# Side-chain substitutions in a minibinder against a VTC domain-containing protein

The target was a VTC domain-containing protein. Its binding site combined strands rich in lysine and arginine with a largely hydrophobic helix near the C-terminus.

Target sequence: MNEKGRHEHKIYVNTSDFMQLSAKLKYIAKPDENVLEDGGYKIRSLYFDNYTDKAVVEKLSGQSKREKFRLRYYNDDTSFIRLERKSKANRLCYKESAVITAEQCESLLLGNYDCLKLPDSPLLMELYTKIRYQNLRPKNIVDYRREAYTYHAGNVRITFDSNIRTSNSVVGFLNPALTTIPAANAIIMEIKYDGFLPDIIRDILQIGSRNQTEFSKYVVARLV

The binder had 85 residues, forming three helices with an acidic loop between the second and third.

Starting sequence: GETPAEMLERLLRARARRIARAQGDESPANFQRLLAALRRRAARRAKVLLAVYEAVDDDDSDDDGGDNGPFGPTLDFMRAVIAAN

The predicted pose of the binder on its target:
Amino acid sequence: MNEKGRHEHKIYVNTSDFMQLSAKLKYIAKPDENVLEDGGYKIRSLYFDNYTDKAVVEKLSGQSKREKFRLRYYNDDTSFIRLERKSKANRLCYKESAVITAEQCESLLLGNYDCLKLPDSPLLMELYTKIRYQNLRPKNIVDYRREAYTYHAGNVRITFDSNIRTSNSVVGFLNPALTTIPAANAIIMEIKYDGFLPDIIRDILQIGSRNQTEFSKYVVARLV
Amino acid sequence: GETPAEMLERLLRARARRIARAQGDESPANFQRLLAALRRRAARRAKVLLAVYEAVDDDDSDDDGGDNGPFGPTLDFMRAVIAAN
């Protein structure tokens, strides 16, 4: 069920801004309750794709229906892995999820998909069908670290996603020692709030507004 | 200012000229050959990078993370690079 509407802003920040913003937030806000002792938590995601450029062509041609599948778990805890499907149709966004076991993930990553053929688990069965008949395959792993802060007024939640790393070798998804490479040194801040945004947090947004052009410059440099 | 597409083109041309000088062949034909190769390399790199940033951009948004998010214009730039080359 969709929750009540919240305001959201995503902002690209450089390392210097991240250090200043996080220092200010530690002074005025509360860290998220579930962070590790170092103040953050690790997210590992595995993304599925049908192959090559199809999604790019569909996006540029204005196709109205898109679906993305991922596996995700936190803090190297493979005892709780979620399969998620995010889909968009006619400007509406839909999100469904199901739990998948480490054994099912391991079989899937070795190319044995029959463990997903479970009529009583509709999302797993859908994944099986897309793998079997639409050539959906594990494509890449994205790891990043999240720091999260809350501020009581306005029910504000601020996250920083940093240390973004990737692997195209998906077999090691469940292995905490998987070798990954840096994908970007970009840091992504997200601000979610109800009704209004307190002035002190709004001042932080002002600092971040300059960083939209920094992401495009970073990308250009990576393409040269 | 300079758009991302203009910046990319400027930097690719500068790199093509530097390679041509190192090869001892600064003819217009060699320059255009090098520039075309660099444009193809940029498209390959864009495919990889787009996949990574679409994944991150989608994680925390109620929209699809691509078209209306703060990263949308930069993702569209990468898509245009891919489509053109």

All structures and binding effects here were computed rather than measured, and may be mistaken. Each substitution was made in the binder, on the best design so far.

## Round 1: R45Y

R45, in helix 2, lay against target L223 and hydrogen-bonded to the backbone of target V224. With tyrosine there, the design scored below the start, and arginine stayed. The tyrosine could not be placed reliably, so losing the hydrogen bond was only a plausible explanation.

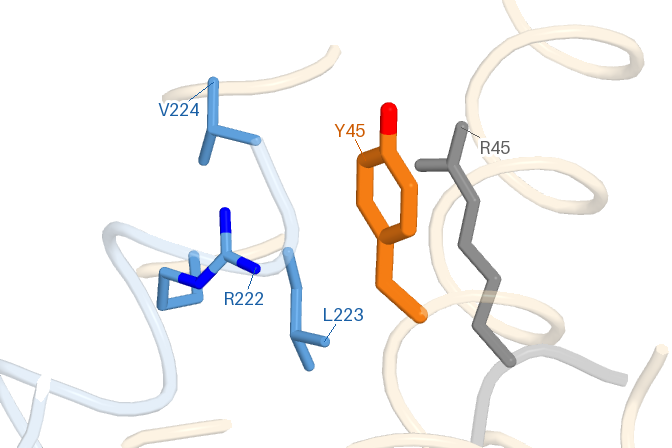
R45Y, with the old side chain in gray, the new one in orange, and target R222, L223 and V224 in blue. In every panel, a dashed line is a polar contact in that particular model; the text goes by what most predictions agree on, which may be fewer bonds.

## Round 2: M7H

Histidine replaced M7 of helix 1, which rested on target V220. The variant came out level with the start and was set aside. Histidine still reached V220, suggesting that this contact did not require methionine.

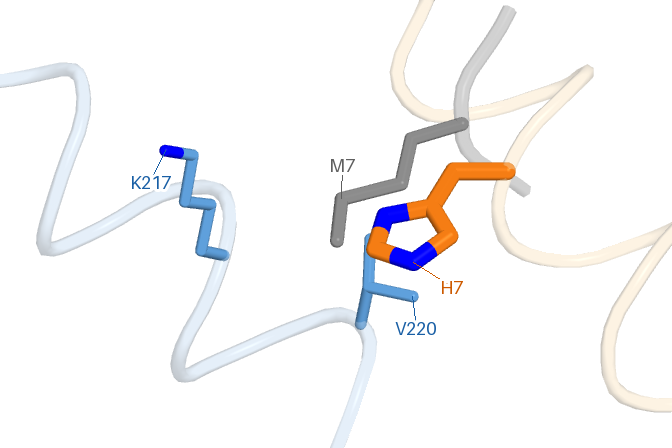
M7H beside target K217 and V220.

## Round 3: D57L

D57, near the end of helix 2, hydrogen-bonded through its backbone to target K10. Changing it to leucine put the design far ahead in the prediction, making it the best design so far.

Leucine packed against target K10 and I188. Lysine carries its charge at the end of a hydrocarbon chain, so together with isoleucine it probably offered a nonpolar surface better suited to leucine than to aspartate, which is costly to remove from water. Among the accompanying shifts, binder D58 gained a salt bridge to target K86, and binder M7 and Y53 reached target K217 and A186, respectively.

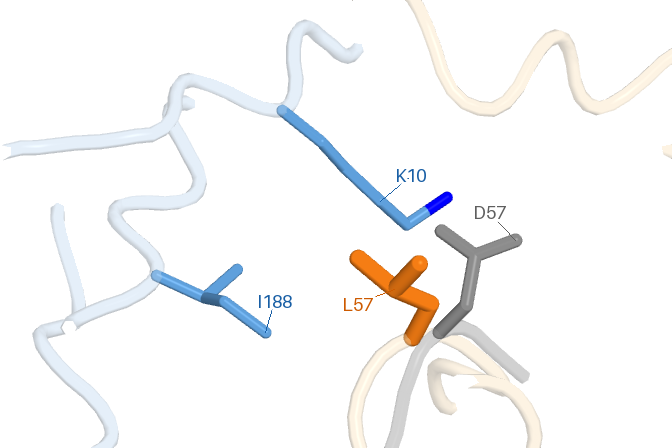
D57L with target K10 and I188.

## Round 4: A80W

A80, in helix 3, had no lasting contact with the target. Tryptophan left the prediction about where it was and was not kept. Even this large ring found no stable partner, probably because it sat too far from the target.

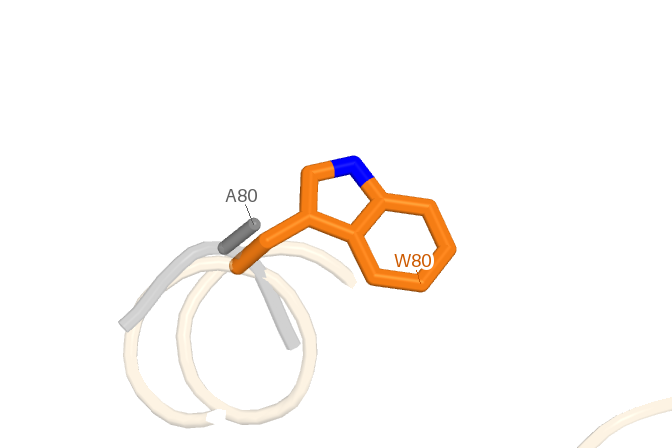
A80W, with no target residue near enough to draw.

## Round 5: K47Y

K47, in helix 2, had formed a salt bridge with target D53 in the starting model, but had no consistent contact in the best design so far. Tyrosine scored about the same and was dropped. Its ring met target V56, a contact that apparently added little.

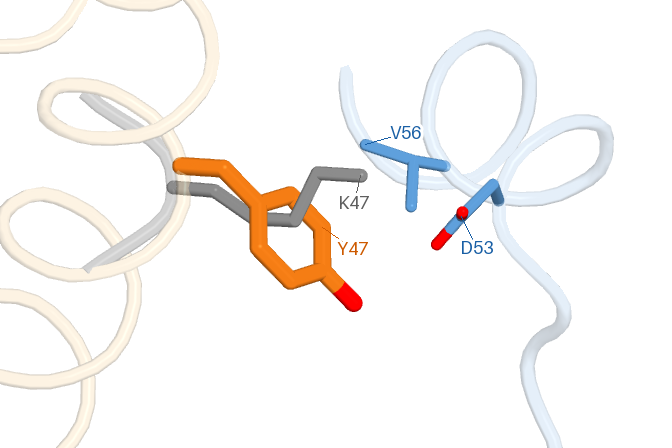
K47Y near target D53 and V56.

## Round 6: D62I

Loop residue D62 only grazed target C93 and K95. Isoleucine was expected neither to help nor to hurt, so aspartate remained. The new side chain just brushed C93, probably burying too little surface to matter.

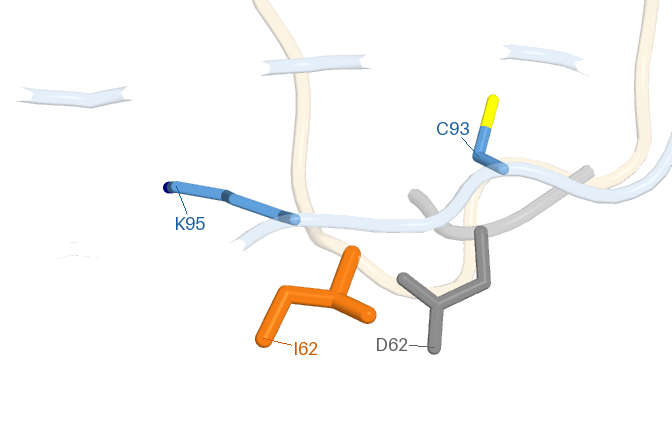
D62I with target C93 and K95.

## Round 7: L49E

L49, in helix 2, leaned on target R222. The glutamate variant came out even in the prediction and was not carried forward. It preserved the packing and added a salt bridge to R222, while binder D60 lost its bridge to target R70 and binder S61 its hydrogen bond to target E8. Those losses, or the cost of shedding water from the new charge, may have offset the gain.

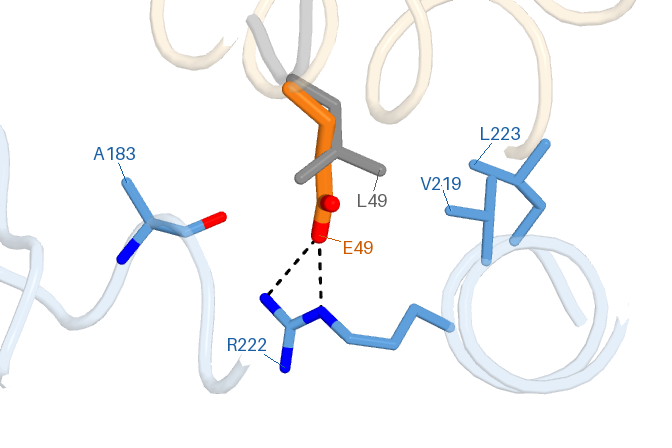
L49E among target A183, V219, R222 and L223.

## Round 8: D64R

In the loop, D64 lay against target K88, R91 and L92. Reversing its charge with arginine made little difference to the prediction, and the substitution was left behind. Arginine sat elsewhere, skimming target K4, G5 and R6, which suggested an adaptable stretch of loop whose original contacts were dispensable.

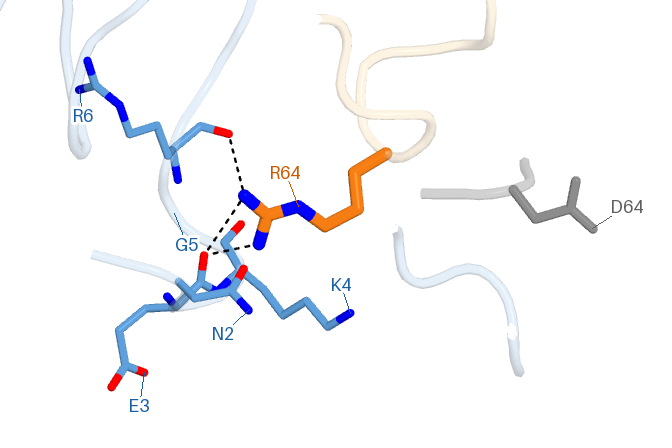
D64R, with the old binder overlaid on the new pose, near target N2, E3, K4, G5 and R6.

## Round 9: F71Y

F71, in helix 3, nestled among target K10, I11, Y12, I188 and F215. Adding a hydroxyl to make tyrosine was expected to hurt, so phenylalanine stayed.

Tyrosine hydrogen-bonded to the backbone of target Y12 and reached target Q212, but lost I188. Accommodating the hydroxyl may have drawn the ring away from hydrophobic packing that was worth more than the new bond.

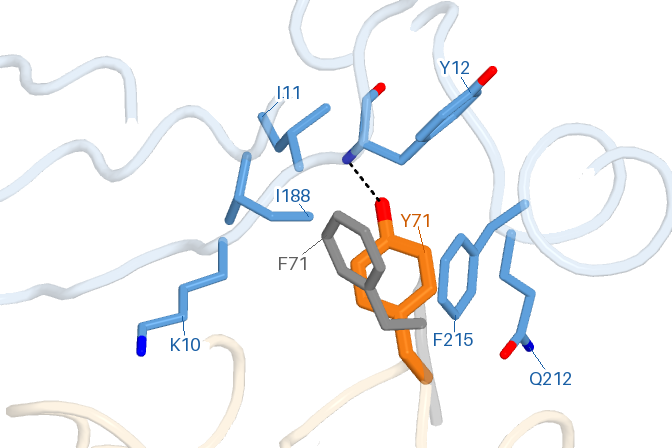
F71Y among target K10, I11, Y12, I188, Q212 and F215.

## Round 10: M7E

M7, in helix 1, now touched target K217 as well as V220. Glutamate scored on a par with methionine and was not adopted. It formed a salt bridge with K217 and, like histidine, kept the V220 contact, which may have been all this position needed.

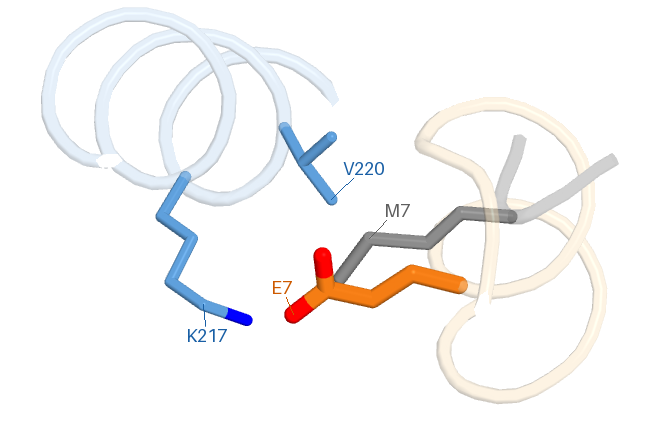
M7E beside target K217 and V220.

## Round 11: Y53F

Y53, in helix 2, sat against target A184, A186, I188, F215 and Y218. With phenylalanine in its place, the variant came out ahead in the prediction and became the best design so far, carrying D57L and Y53F.

The ring occupied much the same patch and gained no new partners. Tyrosine had shown no hydrogen bond to the target, so removing its hydroxyl probably avoided burying an unpaired polar group in nonpolar surroundings.

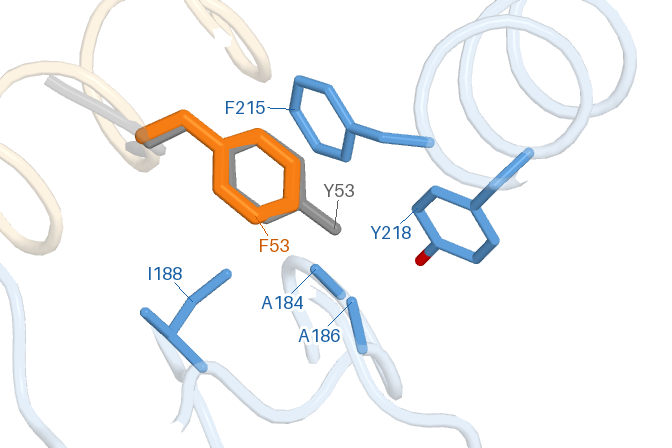
Y53F among target A184, A186, I188, F215 and Y218.

## Round 12: G66D

G66, in the loop, made no persistent contact with the target. Aspartate scored about level with it, and glycine was retained. The new carboxylate found no regular partner either, suggesting that extra negative charge alone was of little use here.

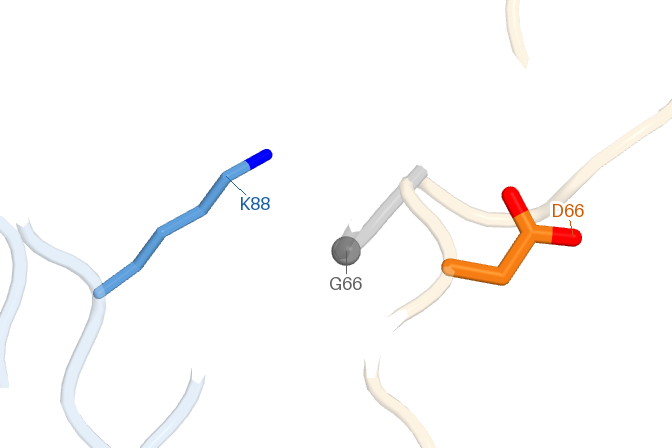
G66D with target K88.

## Round 13: D64G

By now, loop residue D64 only brushed target R91, L92 and C93. Removing its side chain left the prediction essentially unchanged, and the variant was set aside. Glycine still grazed R91 and L92. As with arginine, the result implied that little depended on this side chain.

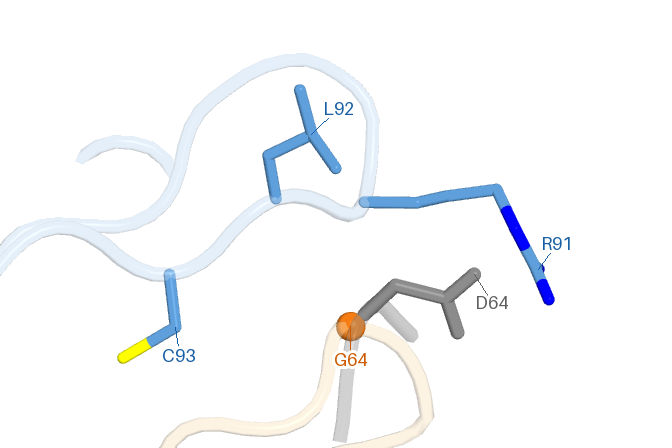
D64G near target R91, L92 and C93.

## Round 14: D60S

D60, in the loop, made a salt bridge to target R146 and a backbone hydrogen bond to target K95, but also lay near the negatively charged target E190. Serine came out neither ahead nor behind and was not kept. The backbone bond survived while the attraction and the repulsion both disappeared, perhaps cancelling each other.

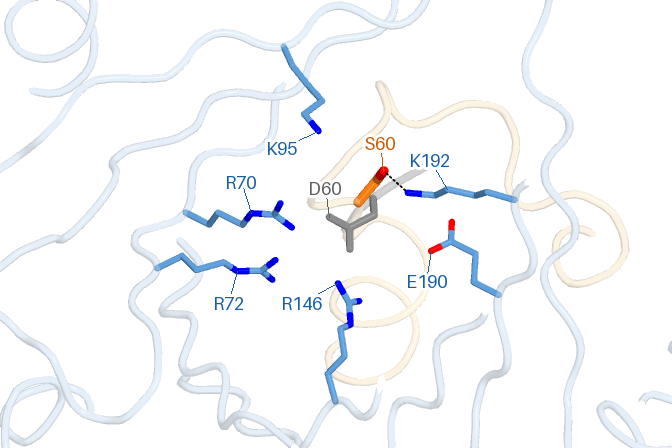
D60S among target R70, R72, K95, R146, E190 and K192.

## Round 15: L50F

L50, in helix 2, had no stable partner on the target. The prediction for phenylalanine was much the same, so leucine stayed. The ring did not engage the target either, which probably explained the tie.

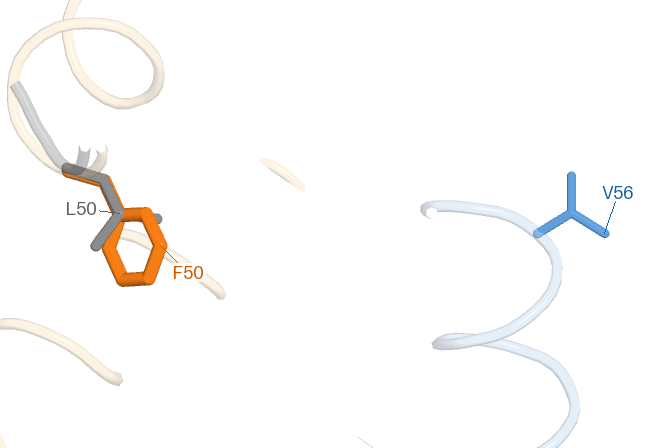
L50F with target V56.

## Round 16: A51T

A51, in helix 2, made only glancing contact with target N140. The threonine variant scored above the best design so far and replaced it. Threonine touched N140 just as lightly, so the contacts did not explain the improvement.

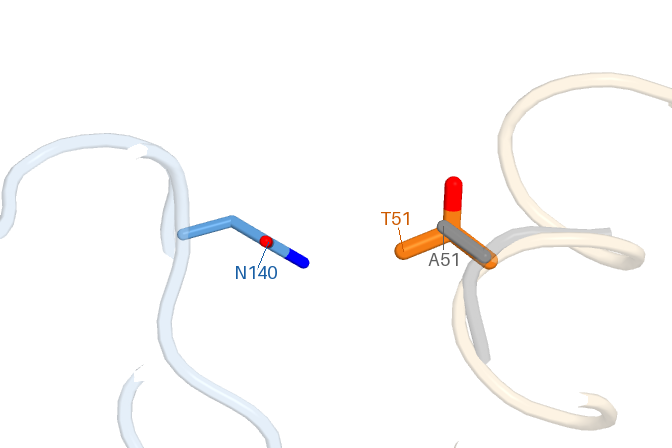
A51T beside target N140.

## What the predictions favored

The best design overall combined A51T, Y53F and D57L, and came out far ahead of the start in the prediction.

Final sequence: GETPAEMLERLLRARARRIARAQGDESPANFQRLLAALRRRAARRAKVLLTVFEAVLDDDSDDDGGDNGPFGPTLDFMRAVIAAN

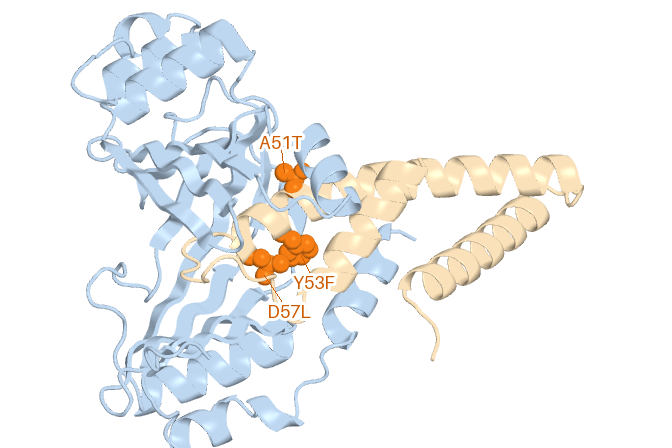
The final complex, with the target in pale blue, the binder in pale orange, and side chains differing from the start as orange spheres.

The predictions favored nonpolar side chains around target I188: leucine at binder position 57 and phenylalanine at 53 and 71. They also preferred arginine to tyrosine at 45, where it reached the backbone of target V224, and threonine to alanine at 51, for reasons that remained unclear.

In the final model, whose interface was confidently predicted, binder L8, L11, L12, F77 and M78 supplied hydrophobic cover for target V219, V220, L223 and V224. Acidic binder D58 paired with target K68 and K86, and binder D59 with target R70 and R72. These binder positions were never varied, so the case for their chemistry rested on the modelled contacts alone.

Little was gained from larger rings at binder positions 47, 50 and 80, new salt bridges at 7 and 49, or the loop substitutions at 60, 62, 64 and 66. The choices the predictions argued against were aspartate at 57 and tyrosine at 45, 53 or 71, even where tyrosine offered an extra hydrogen bond.